Student: The target is the transcriptional repressor NrdR from Sphingomonadales: MREVIVVKSGDRREAFDRSKLEQSVALACRKRSVEQERIDQLVSGIQRQVETAGDSEVASARIGEMVMNGLRQIDTVAYIRFASVYRDFSEAKDFEEFASTVQEAAQTETTGA

The starting design is a 73-residue minibinder: MTKDEKRYISASTLIKGSRQYVIEQLKKKGLSKKERKELEKTKEALKEALKDLSLEGVKAIMKFFFGVTENDQ

The predicted pose of the binder on its target:
């Protein structure tokens, strides 16, 4: 409805494009047993959050975090594919936290069996 | 080295590291049958994710976040 502006690196500003976001999420889920409805729900939820936040602008990094949090609940491998491309490793401890997330999913809650 | 190439290398390293971590977990004793089966599935899925990784795929995943670097023909 209202145009939300996504602030990208280098202070670039672009209108929120749901279709591009959906394409990015769908690619992360490629060849996974993830229902398209789950993808649509994640993308629609993110869009709703940014539209109802009351701000006319949102940092793209914030949206990336929302995608990662959602994929973590949907499919561990899809999460890894997206996060591995999106995150900027600056330290070795960032990798260990990432690996710890994989371990937890495998031990306690691999709902996708 | 371009930013896209750096992103590809970082993603490749992360996927490889995640898979190696799973391989090491599979060496542990005391795993249940269910845990082992899940770890083996994850190991194979990460192998496929690494095979599927390409510079084009990295650009496509990050299209929303990287701005107007137009590589979608």

How does it sit?

Tutor: All structures and binding effects here are computed, not measured. The binder uses three helices. On the first, L14 lies against the target's F89, F95 and F98. On the second, L46 meets target V77 and I80, and D52 pairs with target R81. On the third, F64 and F65 rest among target residues including L21, I63 and F82.

Student: Call the best design so far the template. What do Y to I at position 21 and A to D at position 49 do to its affinity?

Tutor: They sharply reduce predicted affinity. Binder Y21 touched target A99 and hydrogen-bonded to Q103, while binder A49 grazed target R81. This candidate cannot be placed reliably, so its contacts offer no explanation.

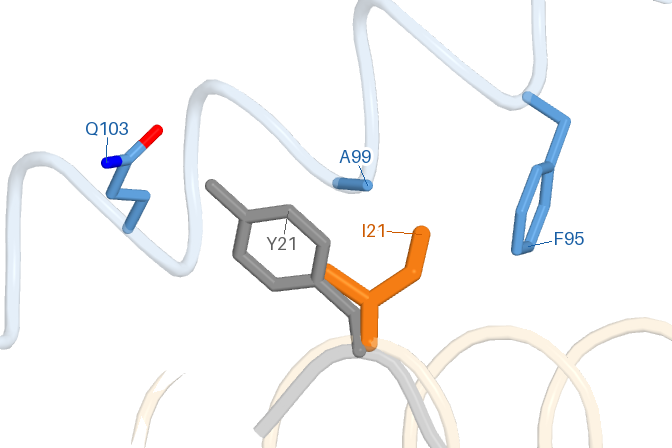
Y to I at position 21, overlaid on the earlier pose near target F95, A99 and Q103, with the old side chain gray, the new orange and target residues blue. Here and below, any dashes link polar atoms that lie close in one sampled model; a bond that most other predictions lack is treated as absent in the text.

Student: Compare the template with a candidate carrying L to F at position 46 and F to T at position 65. Which binds more tightly?

Tutor: The candidate, by a large predicted margin, and it becomes the template. Binder F46 keeps target I80 and trades V77 for F98, A99 and V102. Binder T65 retains only target Y86 from the old ring's pocket. The larger side chain at 46 plausibly fills a hydrophobic patch, but the mutations come together and the pose shifts.

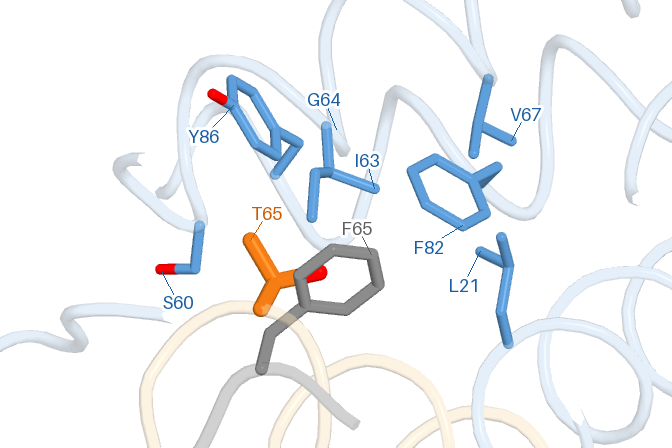
F to T at position 65, near target I63, F82 and Y86.

Student: Does S to T at position 18, with F to L at position 46, sacrifice binding strength?

Tutor: Yes, predicted strength falls. On the binder's first helix, S18 hydrogen-bonded to the backbone of target F95, whereas T18 only brushes that area. Binder L46 retreats to target V77 and I80, and the pose moves. Either mutation could be responsible.

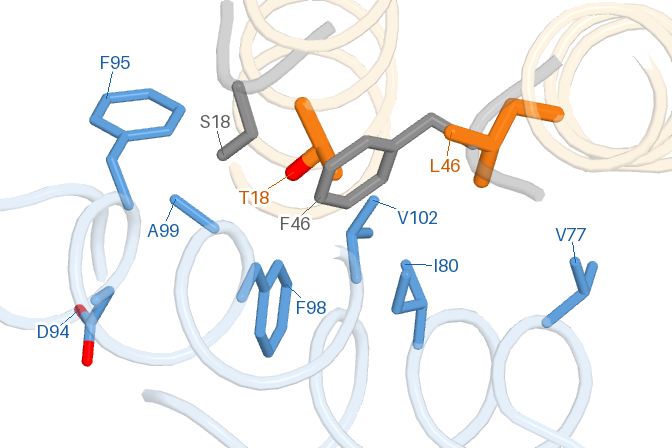
F to L at position 46 and S to T at position 18, near target I80, F95 and F98.

Student: Suppose S to F at position 18 and G to M at position 57 are introduced. What happens?

Tutor: Binding is expected to weaken. Binder M57, on the third helix, reaches target L27, A28 and R81. Binder F18 lies against target F95 and F98 without serine's hydrogen bond. Binder R7 and A11 also lose contacts, suggesting that the ring displaces the first helix.

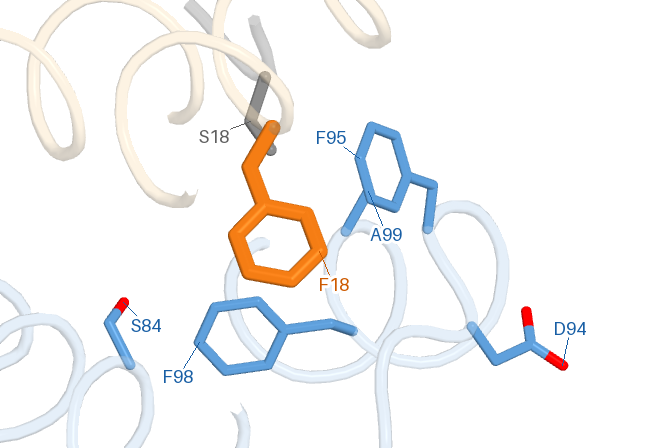
S to F at position 18, near target F95 and F98.

Student: What do L to D at position 14 and K to H at position 63 do to affinity?

Tutor: They leave predicted affinity about the same. Binder D14 gives up some packing, including target F95, but forms a possibly compensating salt bridge with target R87. Binder H63 keeps the bond to target K8, which comes from its backbone. The template stays, as with any tie.

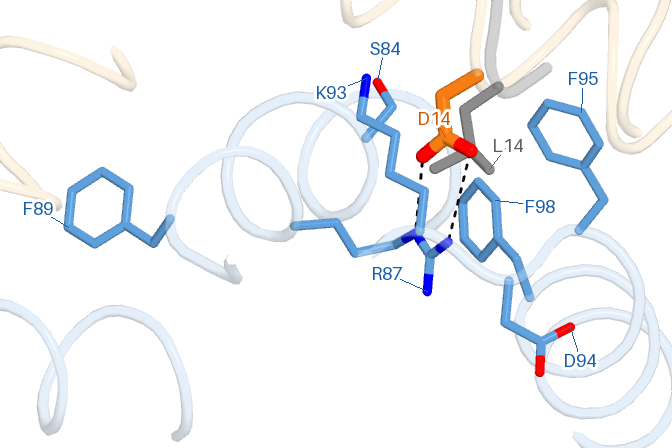
L to D at position 14, near target R87, K93 and F98.

Student: Which binds more tightly, the template or a candidate with G to R at position 17 and F to L at position 46?

Tutor: The template, by far, in the prediction. Binder R17 rests on target F95, but binder L46 again loses target F98, A99 and V102. That strengthens the case for the ring without isolating it.

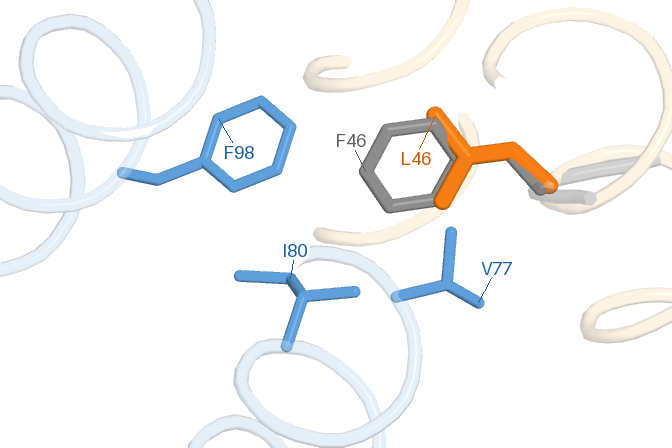
F to L at position 46, with the old binder overlaid on the new pose, near target V77, I80 and F98.

Student: Do I to G at position 15 and S to L at position 18 cost binding strength?

Tutor: Yes, the predicted loss is large, and no dependable pose emerges. Binder I15 covered target I80 and S84. Glycine removes that side chain and tends to destabilize helices, while leucine may crowd serine's place beside target F95.

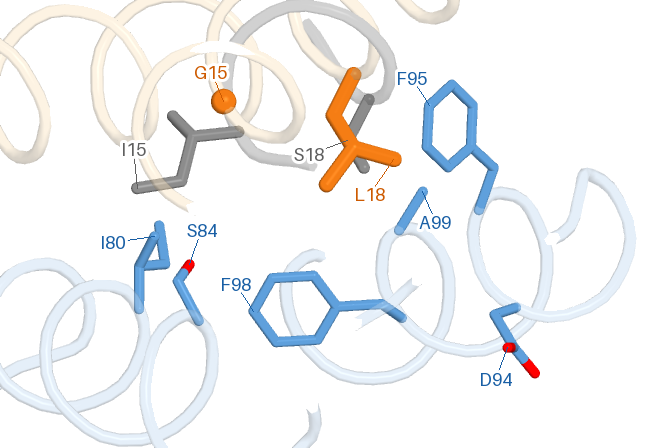
S to L at position 18 and I to G at position 15, near target I80, S84 and F95.

Student: Suppose G to L at position 57 is introduced alone. What happens?

Tutor: Predicted binding improves, making this the template. Glycine scarcely reached target L27, whereas leucine nestles against L27, A28 and R81. Binder E56 also gains a salt bridge to target R30. Leucine probably fills vacant space and may steady the third helix.

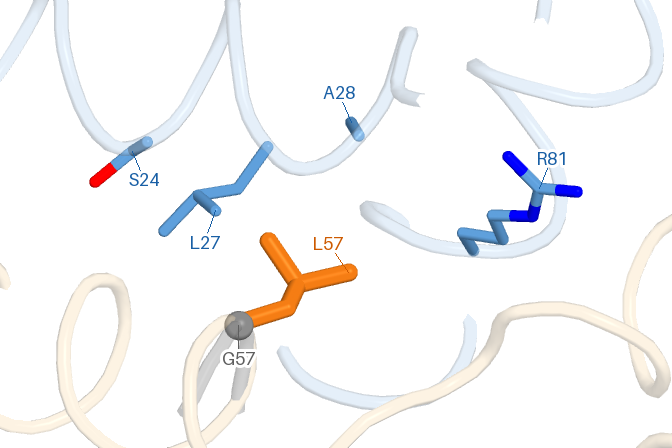
G to L at position 57, near target L27, A28 and R81.

Student: How do S to I at position 18 and F to D at position 66 affect affinity?

Tutor: They reduce computed affinity. Binder I18 touches target F95, F98 and A99, but its side chain cannot hydrogen-bond. Binder D66 exchanges a backbone bond to target R12 for bonds to S9. The two effects cannot be separated.

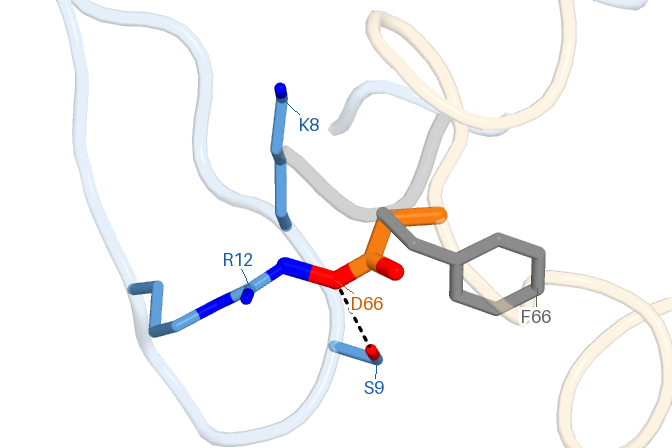
F to D at position 66, near target K8, S9 and R12.

Student: Compare E to N at position 38 plus F to I at position 64 with the template. Which holds more tightly?

Tutor: Neither; the predictions look equivalent. Binder N38 still touches target Q107, without the hydrogen bond. Binder I64 keeps target K20 and L21 and swaps I63 for F82, so an aromatic ring seems optional there.

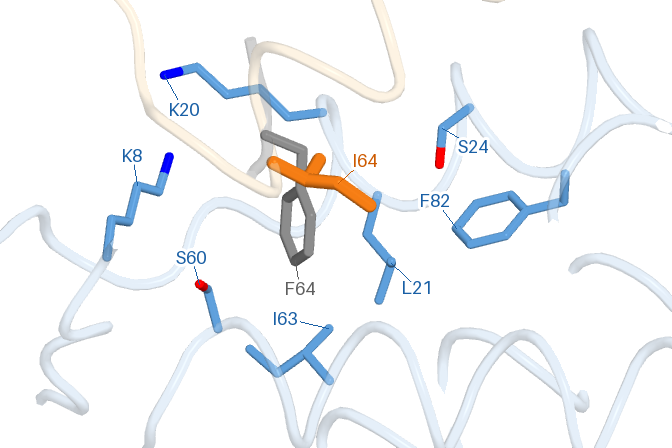
F to I at position 64, near target K20, L21, I63 and F82.

Student: Do S to D at position 18 and D to N at position 52 sacrifice strength?

Tutor: Yes, modelled binding weakens. Binder D18 gains a salt bridge to target R87 but loses the bond to F95. Binder N52, being neutral, loses salt bridges to target K31 and R81. Placing a charge against the target's F95 and F98 may be costly.

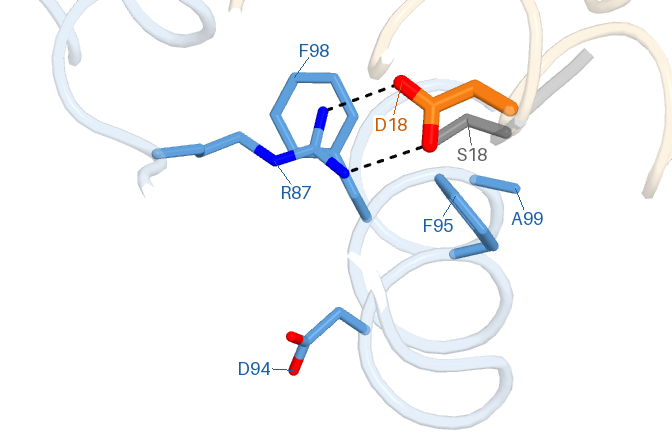
S to D at position 18, near target R87, F95 and F98.

Student: What if D to G at position 52 is the only mutation?

Tutor: Little change is predicted, although the bridges to target K31 and R81 vanish. They appear dispensable, which points toward position 18 in the previous candidate.

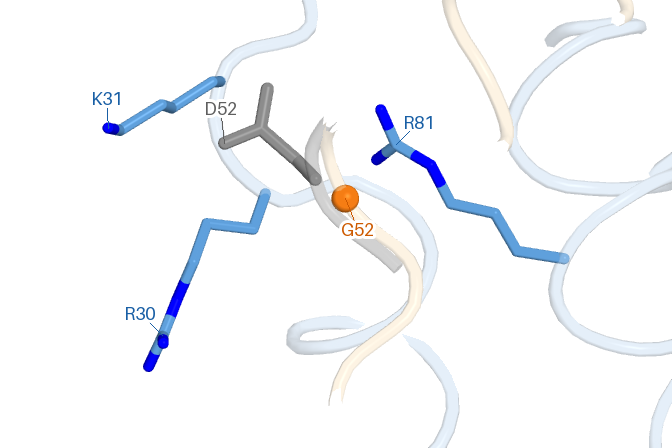
D to G at position 52, near target K31 and R81.

Student: What do V to Y at position 22 and V to L at position 58 do to affinity?

Tutor: They greatly reduce predicted affinity. Binder Y22 gains a bond to the backbone of target A99, and binder L58 stays on target V85. However, binder R7 and A11 lose their packing against that valine, so added bulk at either site may push the first helix away.

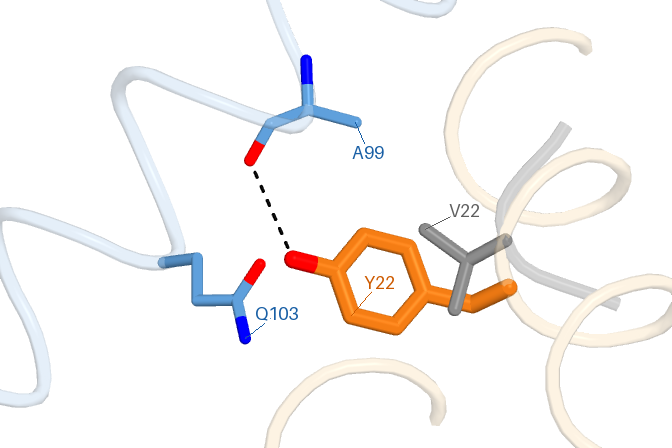
V to Y at position 22, near target A99 and Q103.

Student: Which is tighter, the template or a candidate with L to Y at position 14 and F to M at position 64?

Tutor: They are predicted to be about level. Binder Y14 still meets target F89, D94 and F95, and binder M64 lies on target L21 and F82. Both sites seem adaptable. Binder S18 loses its hydrogen bond here, so that bond alone may not explain serine's value.

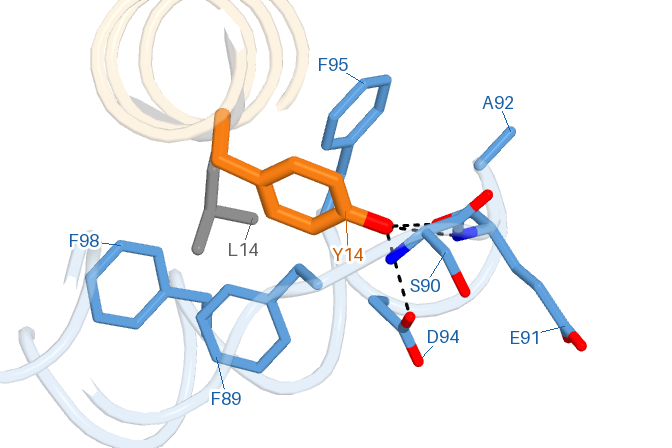
L to Y at position 14, near target F89, D94 and F95.

Student: Does S to Q at position 10 give up any strength?

Tutor: No, predicted strength is preserved. The binder trades a hydrogen bond to the backbone of target F89 for packing against the same residue, apparently an even exchange.

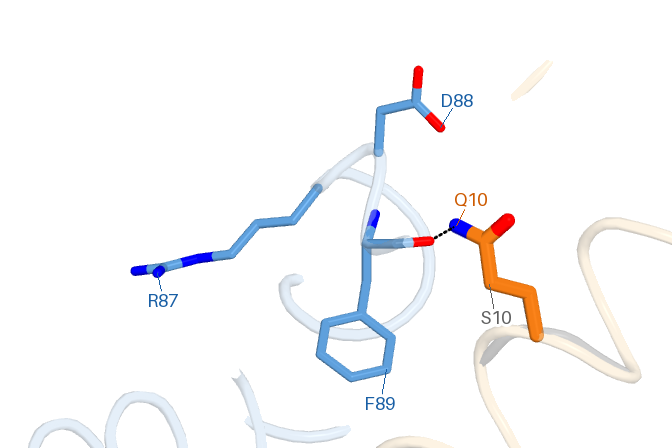
S to Q at position 10, near target F89.

Student: Suppose R to K at position 7 comes with T to L at position 42. What follows?

Tutor: Binding is expected to change little. Binder K7, still positive, keeps the salt bridge to target D88 and the bond to the backbone of V85. Binder L42 touches target V102 and Q103, as threonine did.

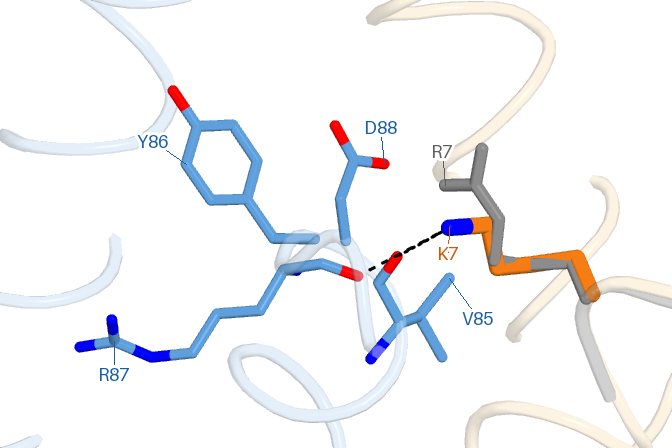
R to K at position 7, near target V85, R87 and D88.

Student: What do A to L at position 45 and T to F at position 65 do to affinity?

Tutor: They raise predicted affinity, and both enter the template. Binder L45 settles on target T76, which alanine only skimmed. The restored binder F65 sits among target L21, S60, I63, G64, F82 and Y86. Refilling that largely hydrophobic pocket is a plausible reason, though neither mutation appears alone.

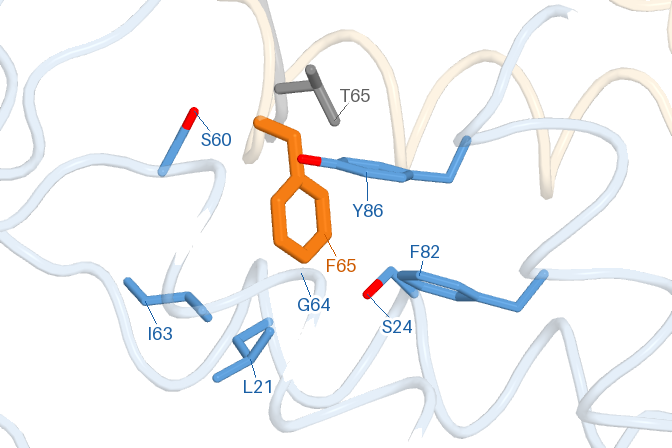
T to F at position 65, near target L21, I63, F82 and Y86.

Student: Compare Y to F at position 21 plus F to Y at position 66 with the template. Which binds better?

Tutor: Neither, by prediction. Binder F21 loses the hydroxyl's bond to target E96 but still lies against E96 and A99. Binder Y66 gains a bond to the backbone of target Y86. These differences may be minor or may cancel.

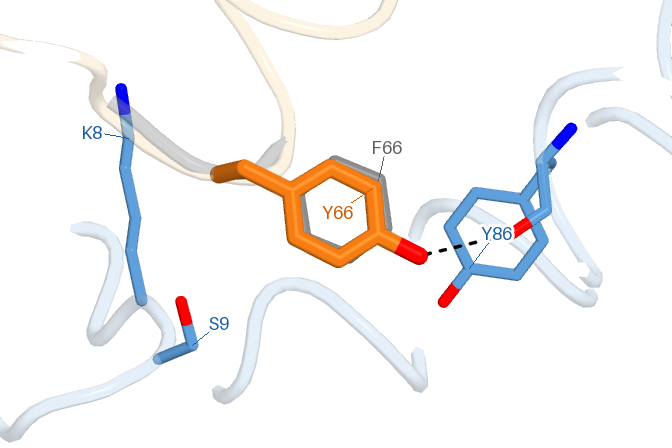
F to Y at position 66, near target S9 and Y86.

Student: Does E to D at position 70 sacrifice strength?

Tutor: No, computed strength holds. Neither side chain at this binder loop position touches the target consistently, and binder D72 loses its salt bridge to target R12 without evident cost.

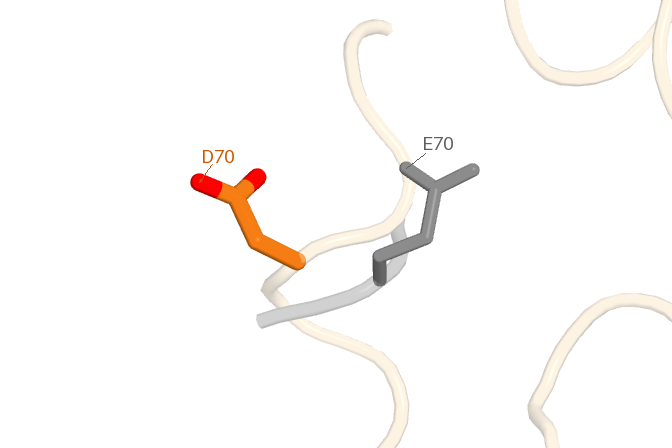
E to D at position 70, with no target residue close enough to draw.

Student: Which design comes out best overall?

Tutor: The one carrying A to L at position 45, L to F at position 46 and G to L at position 57, with its original F65 restored. It is predicted to bind far better than the start: MTKDEKRYISASTLIKGSRQYVIEQLKKKGLSKKERKELEKTKELFKEALKDLSLELVKAIMKFFFGVTENDQ

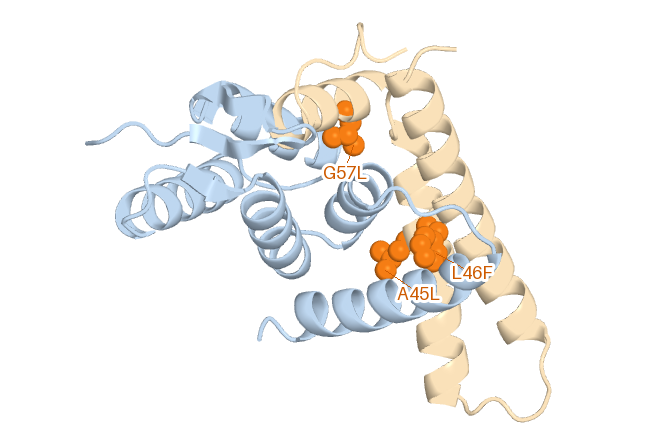
The final complex, with the target pale blue, the binder pale orange and side chains that differ from the start as orange spheres.

Student: What does this target want from a binder?

Tutor: The predictions favor well-placed hydrophobic side chains. Binder L57, against target L27, A28 and R81, is the one gain shown in isolation. Paired mutations support binder F46 against target I80, F98 and V102, and binder F65 in the pocket around target I63 and F82, together with binder L45 on target T76.

On the binder's first helix, they favor keeping a small serine at 18, and probably I15. Either arginine or lysine at 7 pairs with target D88. Binder position 64 accepts several hydrophobic side chains, while 10, 14, 52 and 70 tolerate the replacements tried.

They argue against larger or charged residues at binder position 18, shrinking F46, enlarging 22 and 58 together, and combining isoleucine at 21 with aspartate at 49, though each warning rests on paired mutations.